# Substitutions in an antibody Fv against a cyclic nucleotide-binding protein

Target, a cyclic nucleotide-binding domain-containing protein from unclassified Chloroflexota: MARDERVERLRKVNLFSACTEKQLEFIATRVEDLDFKAGKVLCEQGRSGGEFFIVLSGEAEVQRDGKVVDTIGEGDHFGEIALLDNGPRTATVTAKTPMRCLVLAPRQFQDVLHQNAEIAVHMLHDVTRRLRAATTPPKD

Starting Fv: VH: QVQLQESGPGLVKPSQTLSLTCSFSGFSLDDYGYGVGWIRQPSGKGLEWLAHIKNFGYTRYNPSLKSRLTISKDTSKNQVSLKITSVTAADTAVYFCARLIYKRRRFYSWGQGTLVTVSS VL: DIQMTQSTSSLSASVGDRVTITCRASQSVSSLLNWYQQKPGKAVKLLIYWTDNLQSGVPSRFSGSGSGTDYTLTISSLQQEDFATYFCQQGYSLALTFGQGTKLEIK

The predicted pose of the binder on its target:
């Protein structure tokens, strides 16, 4: 995948929404373009793992406590909270079809933050916006 | 109060491009977990999802129509547009825009719809 | 694509009746199933989401149930204003699909 396309996909990720173009270009050098077979468990609830995924193609099923709670596919992303805190996964994500993803491993993420701390400031702004939205009930 | 309103040409000739605009109020297109979608209904028939656009401009299209559809946004005008190329009589329908909750994908607030007729 | 089938295209009932409308998916939709009401001249209205959650402002006589491939919408005591067409819609697949609709006519 070309670098410009990687930047475009990263720009649409909520966590990176406040990042500058140069910051997105830097993050784009640290993501990997990976394929996964149908049936592959990408995240397992309760296990350690901080990888962050942006789905380029295919579909995955999201389960929590053994129940399907969602499906995700092209243009979706997951694992962003675990990327920040290295906590246990809150859901199991399993490929339903062959999948292609951009993947940001925890090591690569730490390198991004150490080399460009302003990215962390922008991510804090995004987390704050999401926290504010979660504490304000929908009006409709 | 969430409100959506469709506007369109009313009549379009075959082979031309149909352009529709959804104007909305009471929400931002960049609200997390939400989007705007287009659904159509030919006379006396069921509902067919066409496309949606979610926060930060991510788009998704009905696979059977994908080559003919383009959905786009103008966040500053609170508008979402849909273009359908190479229209035929089969594209005659009432066109709705609707507010999408993206997680578990449901449309909780709909416009009144606008009729588009494809006729020479 | 997941095909949604509403086997009854039209149903007649009287005010006060208990009415059940069914929807079948060509494969499991894992309870990610919604119901809508359409009345002539009015905006389409979400009634039930995720199988059995009642949308705010919808009368409590409406309820939903089901799992896997088979889902139902129930109106416990039909009212005059419930004359409408009802659609199911699956949100499991990213290619969203609707049932063809069930028109409810008041006798």
């Amino acid at each position: 995948m070309a670098r410009d396309e990687r930047v475009e996909r990263l720009r649409k990720v909520n966590l990176f929404s406040a990042c500058t173009e140069k910051q997105l270009e830097f993050i784009a050098t640290r993501v990997e373009d990976l394929d996964f077979k149908a049936g592959k468990v990408l995240c397992e609830q309760g296990r350690s793992g901080g990888e962050f995924f942006i789905v380029l193609s295919g579909e995955a099923e999201v389960q929590r406590d053994g129940k399907v709670v969602d499906t995700i596919g092209e243009g979706d992303h997951f694992g962003e909270i675990a990327l920040l805190d290295n906590g246990p996964r809150t859901a199991t994500v399993t490929a339903k079809t062959p999948m292609r993803c951009l993947v940001l491993a925890p090591r690569q993420f730490q390198d991004v933050l150490h080399q460009n701390a302003e990215i962390a400031v922008h991510m804090l702004h995004d987390v704050t916006r999401r926290l504010r939205a979660a504490t304000t009930p929908p009006k409709d | 109060q969430v409100q959506l309103q469709e506007s369109g040409p009313g009549l379009v000739k075959p082979s031309q491009t149909l352009s529709l605009t959804c104007s909305f109020s009471g929400f931002s297109l960049d609200d997390y977990g939400y989007g705007v979608g287009w659904i159509r209904q030919p006379s006396g028939k069921g509902l067919e999802w066409l496309a949606h656009i979610k926060n930060f401009g991510y788009t998704r299209y009905n696979p059977s129509l994908k080559s003919r559809l383009t959905i786009s946004k103008d966040t500053s005008k609170n508008q979402v547009s849909l273009k359908i190329t190479s229209v035929t009589a089969a594209d005659t329908a009432v066109y709705f825009c609707a507010r999408l909750i993206y997680k578990r994908r449901r449309f909780y607030s709909w416009g009144q719809g606008t009729l588009v007729t494809v006729s020479s | 694509d997941i095909q949604m089938t509403q086997s009854t295209s039209s149903l007649s009932a009287s005010v006060g009746d208990r009415v059940t409308i069914t929807c079948r998916a060509s494969q499991s939709v894992s309870s990610l199933l919604n119901w809508y009401q359409q009345k002539p001249g009015k905006a389409v209205k979400l009634l039930i989401y995720w199988t059995d959650n009642l949308q705010s402002g919808v009368p409590s006589r409406f309820s939903g149930s089901g799992s896997g491939t088979d889902y139902t919408l129930t109106i416990s005591s039909l009212q005059q204003e419930d004359f409408a067409t009802y659609f199911c819609q699956q949100g499991y697949s990213l290619a969203l699909t609707f049932g063809q609709g069930t028109k409810l006519e008041i006798k």

The site includes strand residues Glu61, Lys67 to Ile72, Gly75 and Asp76, loop residues such as Asn14, Glu59, Glu74 and Lys96, and helical residues such as Lys12 and Arg130. Much of it is acidic.

Binder residues carry H: or L: for the heavy or light chain, and target residues have no prefix. Numbering runs sequentially along each chain, not by an antibody scheme. Each mutant is compared with the parent, the best design so far, and replaces it only by outranking it. All structures and binding changes here come from computation, not experiment.

## Mutant 1

By your best estimate, do tryptophan in place of H:Gly57 and histidine in place of H:Tyr108 strengthen, weaken or preserve binding?

Prediction: They weaken it. In the parent, H:Gly57 of CDR-H2 grazes Lys12, and H:Tyr108 of CDR-H3 rests against Asp140. Tryptophan may crowd its loop and histidine may pack less well, but the mutant cannot be placed reliably on the target, and neither substitution can be blamed alone.

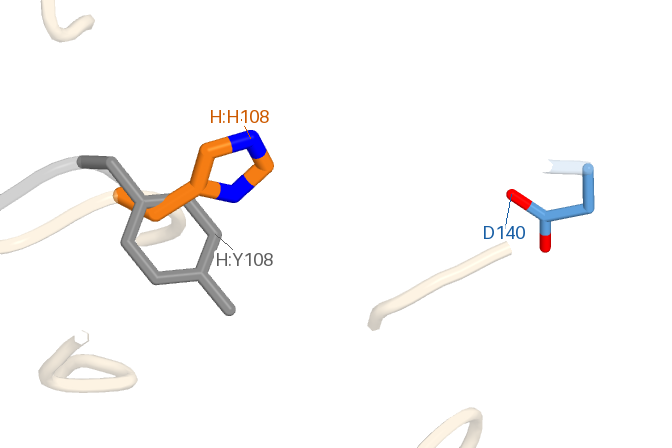
Histidine in place of H:Tyr108 near Asp140, with the old side chain gray, the new one orange and the target's residues blue. These views use one predicted model apiece and draw its polar contacts as dashes; the text goes by what most predictions agree on, which may be fewer bonds.

## Mutant 2

Is glutamate in place of H:Arg105 affinity-enhancing, affinity-reducing or neutral?

Prediction: Affinity-reducing. This CDR-H3 arginine forms a salt bridge with Asp70 and a hydrogen bond to the Thr71 backbone. No dependable complex emerges with glutamate, probably because it brings a negative charge toward Asp70 and cannot donate that hydrogen bond.

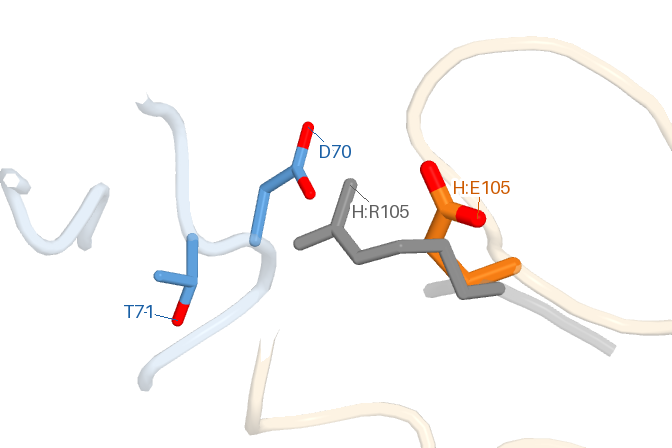
Glutamate in place of H:Arg105, with Asp70 and Thr71.

## Mutant 3

How does binding shift, if at all, with phenylalanine in place of L:Tyr92?

Prediction: It shifts downward. The CDR-L3 tyrosine hydrogen-bonds to Glu61 and Lys96, lies against Lys96 and bonds to Thr71 through its own backbone. Phenylalanine lacks only the hydroxyl, which suggests that this polar tip matters, although the mutant's own contacts are uncertain.

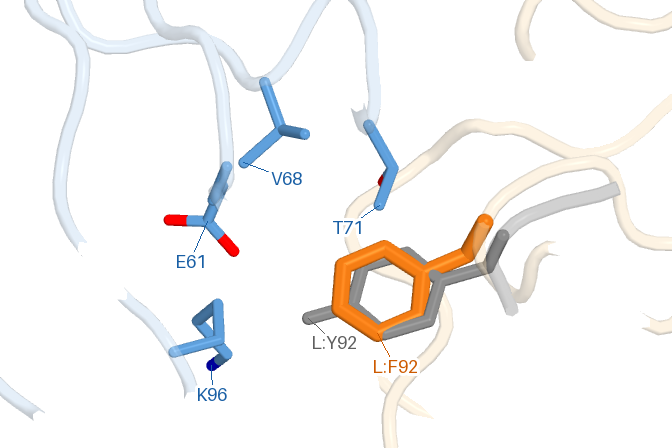
Phenylalanine in place of L:Tyr92, with Glu61, Val68, Thr71 and Lys96.

## Mutant 4

What affinity change is expected from aspartate in place of L:Tyr92?

Prediction: A decrease. Aspartate might pair with Lys96 in principle, but it is much shorter than tyrosine, has no ring to pack and shares the charge of Glu61. Any of these could explain why the model settles on no clear binding position.

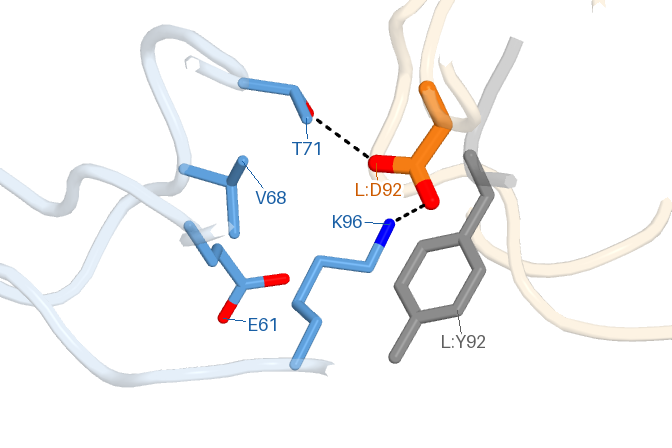
Aspartate in place of L:Tyr92, near Glu61 and Lys96.

## Mutant 5

Is histidine in place of H:Arg105 bad news for binding?

Prediction: Yes, binding suffers. Histidine is shorter than arginine and mostly uncharged at neutral pH, so it probably cannot maintain the salt bridge with Asp70. The modelled complex is too uncertain to confirm this.

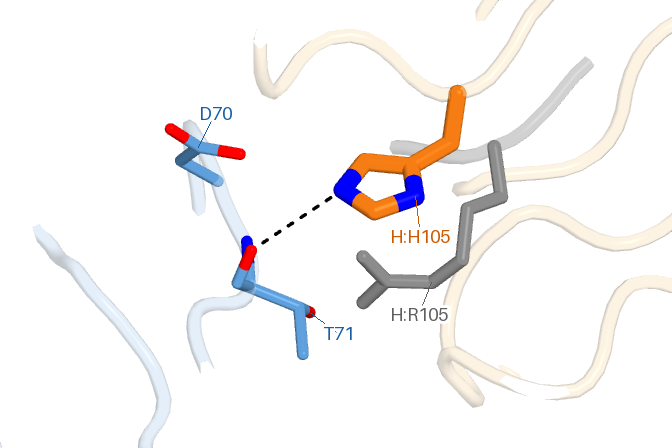
Histidine in place of H:Arg105, with Asp70 and Thr71.

## Mutant 6

Would you estimate that phenylalanine in place of both H:Arg105 and L:Leu94 strengthens, weakens or preserves binding?

Prediction: It weakens binding, by this estimate. The heavy-chain substitution removes the charge that pairs with Asp70. The other puts a ring where the CDR-L3 leucine nestles against Glu59, Ile72 and Gly73. Lost charge or added bulk could be responsible, and no trustworthy structure is available to inspect.

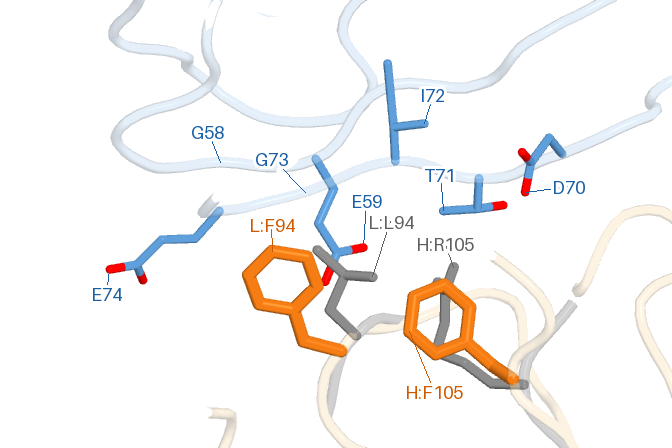
Phenylalanine in place of L:Leu94 and H:Arg105, near Glu59 and Asp70 to Glu74.

## Mutant 7

How would you classify arginine in place of H:Tyr34 with aspartate in place of L:Tyr92: affinity-enhancing, affinity-reducing or neutral?

Prediction: Affinity-reducing. H:Tyr34 in CDR-H1 only brushes Pro138, whereas L:Tyr92 engages Glu61, Thr71 and Lys96. The mutant's placement is unresolved. Since the aspartate is already unfavorable alone, the result says little about the arginine.

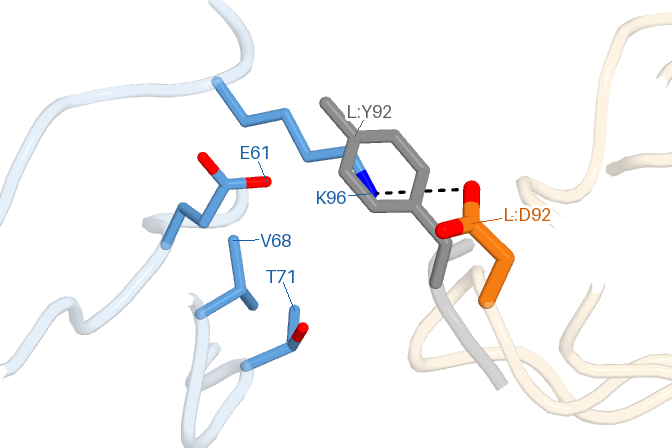
Aspartate in place of L:Tyr92, with Glu61, Val68, Thr71 and Lys96.

## Mutant 8

Can you tell me how binding shifts, if at all, with aspartate in place of L:Ser30?

Prediction: It shifts downward. This small CDR-L1 serine sits against Val68. A carboxylate is a poor partner for valine and may also be repelled by nearby Glu61, though the model gives no firm view of where it would lie.

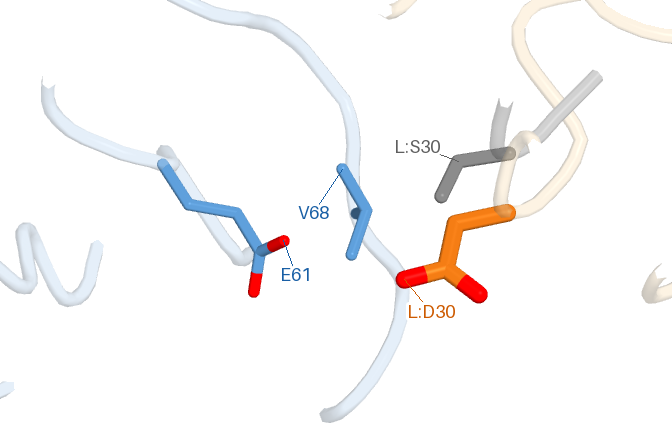
Aspartate in place of L:Ser30, with Glu61 and Val68.

## Mutant 9

What is the expected affinity change with tryptophan in place of H:Tyr102 and isoleucine in place of L:Leu94?

Prediction: A decrease. H:Tyr102 in CDR-H3 both touches and hydrogen-bonds to Asp76, a geometry tryptophan may not reproduce. Isoleucine branches closer to the backbone than leucine and could fit less well against Glu59, Ile72 and Gly73. The new contacts are unknown, and the two effects cannot be separated.

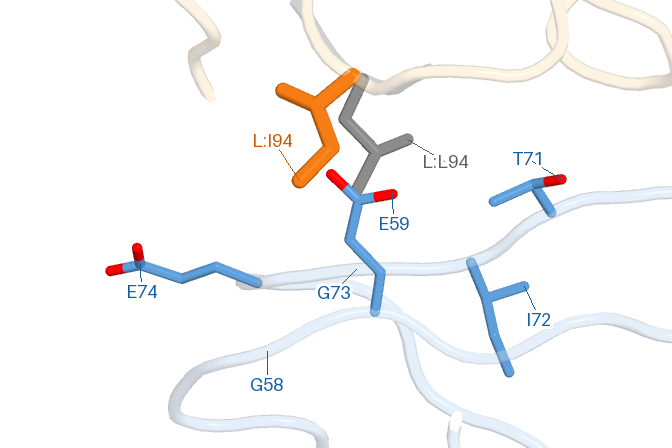
Isoleucine in place of L:Leu94, near Glu59, Ile72 and Gly73.

## Mutant 10

Are asparagine in place of H:Tyr32 and tyrosine in place of H:Arg104 bad news for binding?

Prediction: Yes, binding suffers. The ring of H:Tyr32 in CDR-H1 leans on Asn14 and Arg130, while H:Arg104 in CDR-H3 lies against Asp70. Losing either the ring or the positive charge might hurt, and the mutant has no convincing fit to show how.

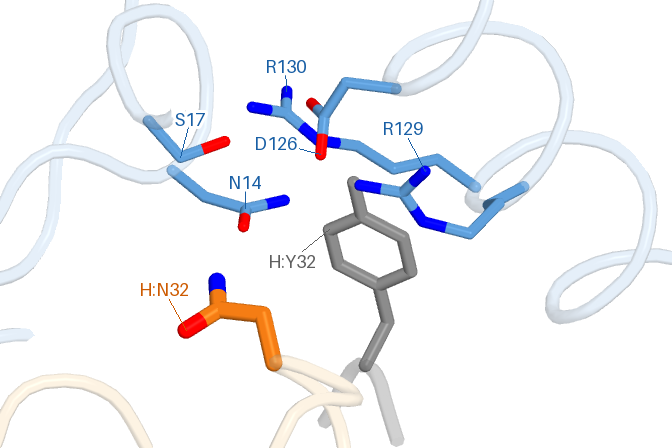
Asparagine in place of H:Tyr32, near Asn14 and Arg130.

## Mutant 11

By your best estimate, does arginine in place of H:Gly33 strengthen, weaken or preserve binding?

Prediction: It strengthens binding. The CDR-H1 glycine has no lasting contact with the target. Arginine reaches out to hydrogen-bond with the backbones of Ala133 and Thr136 and rests on Ala133. Elsewhere, H:Arg99 gains a bond to the Lys139 backbone, while H:Lys54 loses its salt bridge with Asp76. The added hold near the target's C-terminus apparently outweighs that loss, and this mutant becomes the parent.

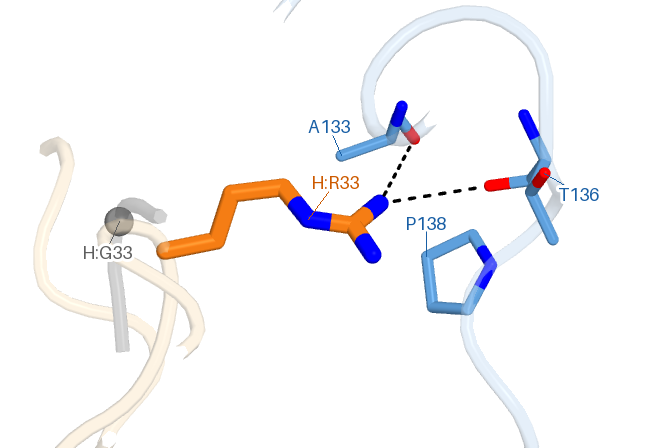
Arginine in place of H:Gly33, with Ala133, Thr136 and Pro138.

## Mutant 12

Is lysine in place of H:Arg105, together with aspartate in place of H:Tyr108, affinity-enhancing, affinity-reducing or neutral?

Prediction: Strongly affinity-enhancing. Lysine keeps the salt bridge with Asp70 and the bond to the Thr71 backbone. Aspartate gives up the tyrosine's hydrogen bond to Asp140 and finds no stable partner. L:Leu32 now meets Val68 and L:Trp50 meets Lys67, while H:Arg99 releases Lys139 and H:Arg104 stops packing against Asp70.

Closer seating of the light chain may help, but the contacts do not readily explain so large a gain or assign it to either substitution. Both pass into the new parent.

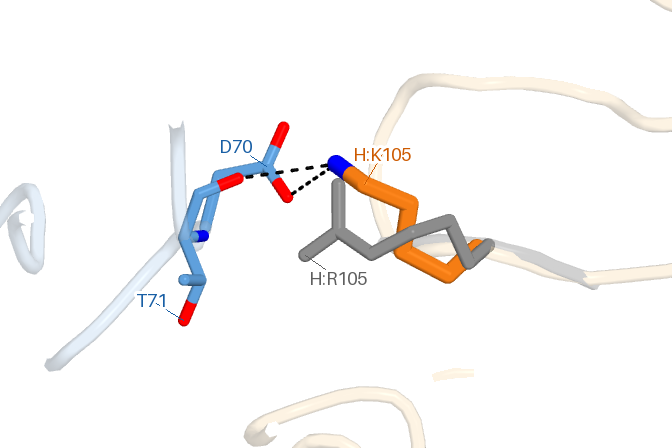
Lysine in place of H:Arg105, with Asp70 and Thr71.

## Mutant 13

How does binding shift, if at all, with arginine in place of H:Lys103 and glutamine in place of L:Tyr92?

Prediction: It shifts sharply downward. In CDR-H3, arginine only skims Asp70, as the lysine does. Glutamine retains the hydrogen bond to Glu61 and the backbone bonds to Thr71 and Lys96, but loses the tyrosine's packing against Glu61 and Lys96. The missing ring is a plausible cause, though the paired substitutions leave that unproven.

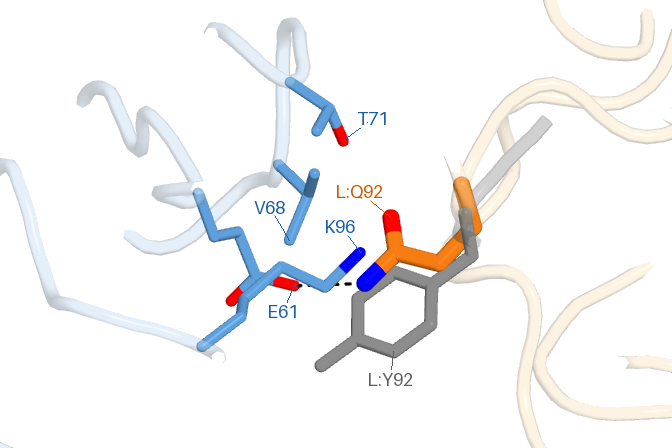
Glutamine in place of L:Tyr92, with Glu61, Val68, Thr71 and Lys96.

## Mutant 14

What affinity change is expected from arginine in place of H:Lys54 and glutamine in place of H:Asn55?

Prediction: An increase. Both positions lie in CDR-H2. The parent's lysine hardly reaches Asp76, whereas arginine forms a salt bridge with it and hydrogen-bonds to the Glu74 backbone. Glutamine preserves the bond to Asn14, and H:Tyr58 gains one to the Lys12 backbone. Arginine's reach and extra donors seem to suit this acidic patch, but the credit belongs to the pair, and both join the parent.

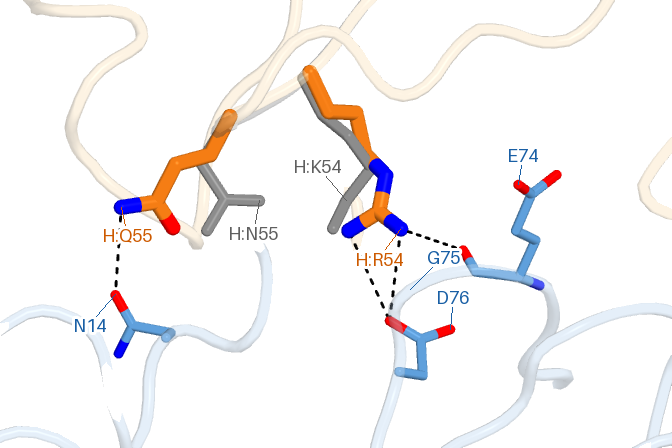
Arginine in place of H:Lys54 and glutamine in place of H:Asn55, with Asn14, Glu74, Gly75 and Asp76.

## Mutant 15

Are tyrosine in place of L:Gln55 and aspartate in place of L:Leu94 bad news for binding?

Prediction: Yes, binding suffers badly. Neither L:Gln55 in CDR-L2 nor its replacement engages the target consistently. L:Leu94 packs against Glu59 and Thr71 and bonds to Glu59 through its backbone. Aspartate keeps only the Glu59 packing, which sets like charges side by side, so repulsion is a likely contributor.

Elsewhere, H:Lys105 and L:Tyr92 add contacts with Thr71, but CDR-H2 loses its hydrogen bonds to Asn14 and Lys12 and its packing against Val13.

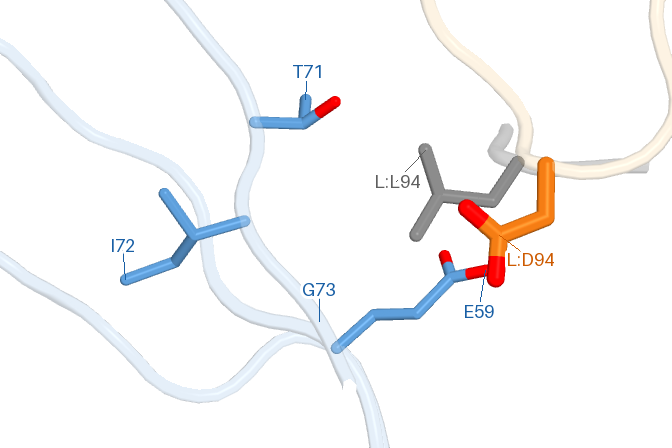
Aspartate in place of L:Leu94, with Glu59, Thr71, Ile72 and Gly73.

## Mutant 16

Would you estimate that proline in place of H:Phe56 and arginine in place of L:Trp50 strengthen, weaken or preserve binding?

Prediction: They weaken it greatly. The CDR-H2 phenylalanine covers Lys12, Val13 and Asn14, while proline reaches only Lys12. The CDR-L2 tryptophan lies on Lys67 and Val69, while arginine holds neither, perhaps repelled by Lys67.

The Fv also moves on the target. Among other changes, H:Arg60 trades its salt bridge with Glu59 for one with Asp76, and H:Arg104 loses its bond to the Val69 backbone. Either missing aromatic side chain could drive the decline.

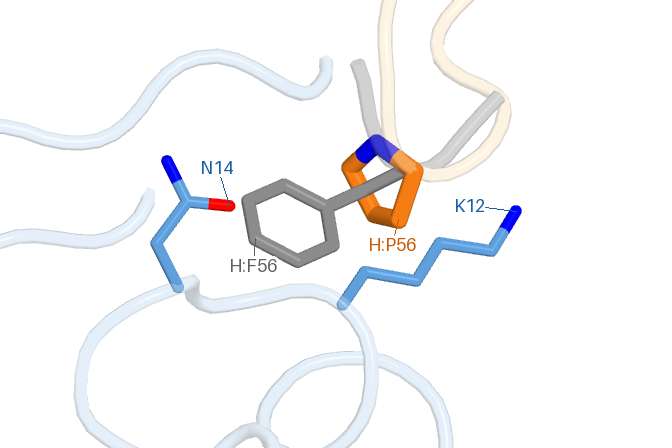
Proline in place of H:Phe56 near Lys12 and Asn14, with the old binder laid onto the new pose.

## Which design ranks highest?

Mutant 14 does, with a confidently modelled interface and predicted binding far better than the start's. It carries H:Arg33, H:Arg54, H:Gln55, H:Lys105 and H:Asp108, and its light chain is unchanged.

Final Fv: VH: QVQLQESGPGLVKPSQTLSLTCSFSGFSLDDYRYGVGWIRQPSGKGLEWLAHIRQFGYTRYNPSLKSRLTISKDTSKNQVSLKITSVTAADTAVYFCARLIYKRKRFDSWGQGTLVTVSS VL: DIQMTQSTSSLSASVGDRVTITCRASQSVSSLLNWYQQKPGKAVKLLIYWTDNLQSGVPSRFSGSGSGTDYTLTISSLQQEDFATYFCQQGYSLALTFGQGTKLEIK

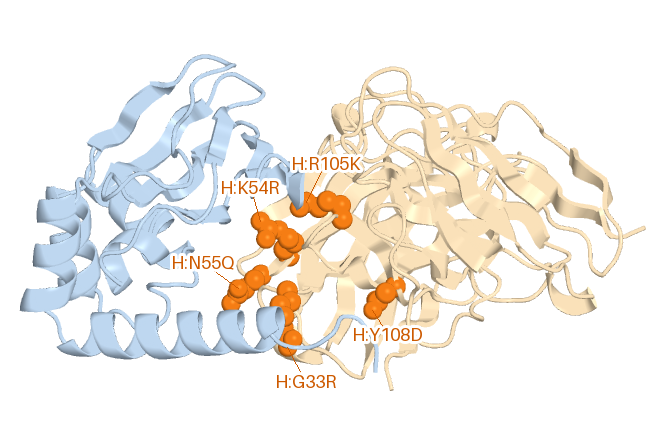
The whole final complex, with the target pale blue, the binder pale orange and side chains that differ from the start as orange spheres.

## What does this target want from a binder?

The predictions favor long, positive side chains facing the acidic strands: H:Lys105 at Asp70 and H:Arg54 at Asp76, each also bonding to the target's backbone, though each is tested only with a second substitution. Arginine in place of H:Gly33 helps on its own, but its contacts are not evident in the final interface.

They also favor tyrosine at L:92, apparently for both its ring and its hydroxyl, and leucine at L:94. The aromatic residues H:Tyr32, H:Phe56, H:Tyr102 and L:Trp50 appear worth keeping, on evidence from paired substitutions.

The things to avoid, by these predictions, are carboxylates near Glu59, Glu61 or Asp70, uncharged rings at H:105, and substitutions that strip aromatic packing from Lys96, Lys67 or the stretch from Lys12 to Asn14.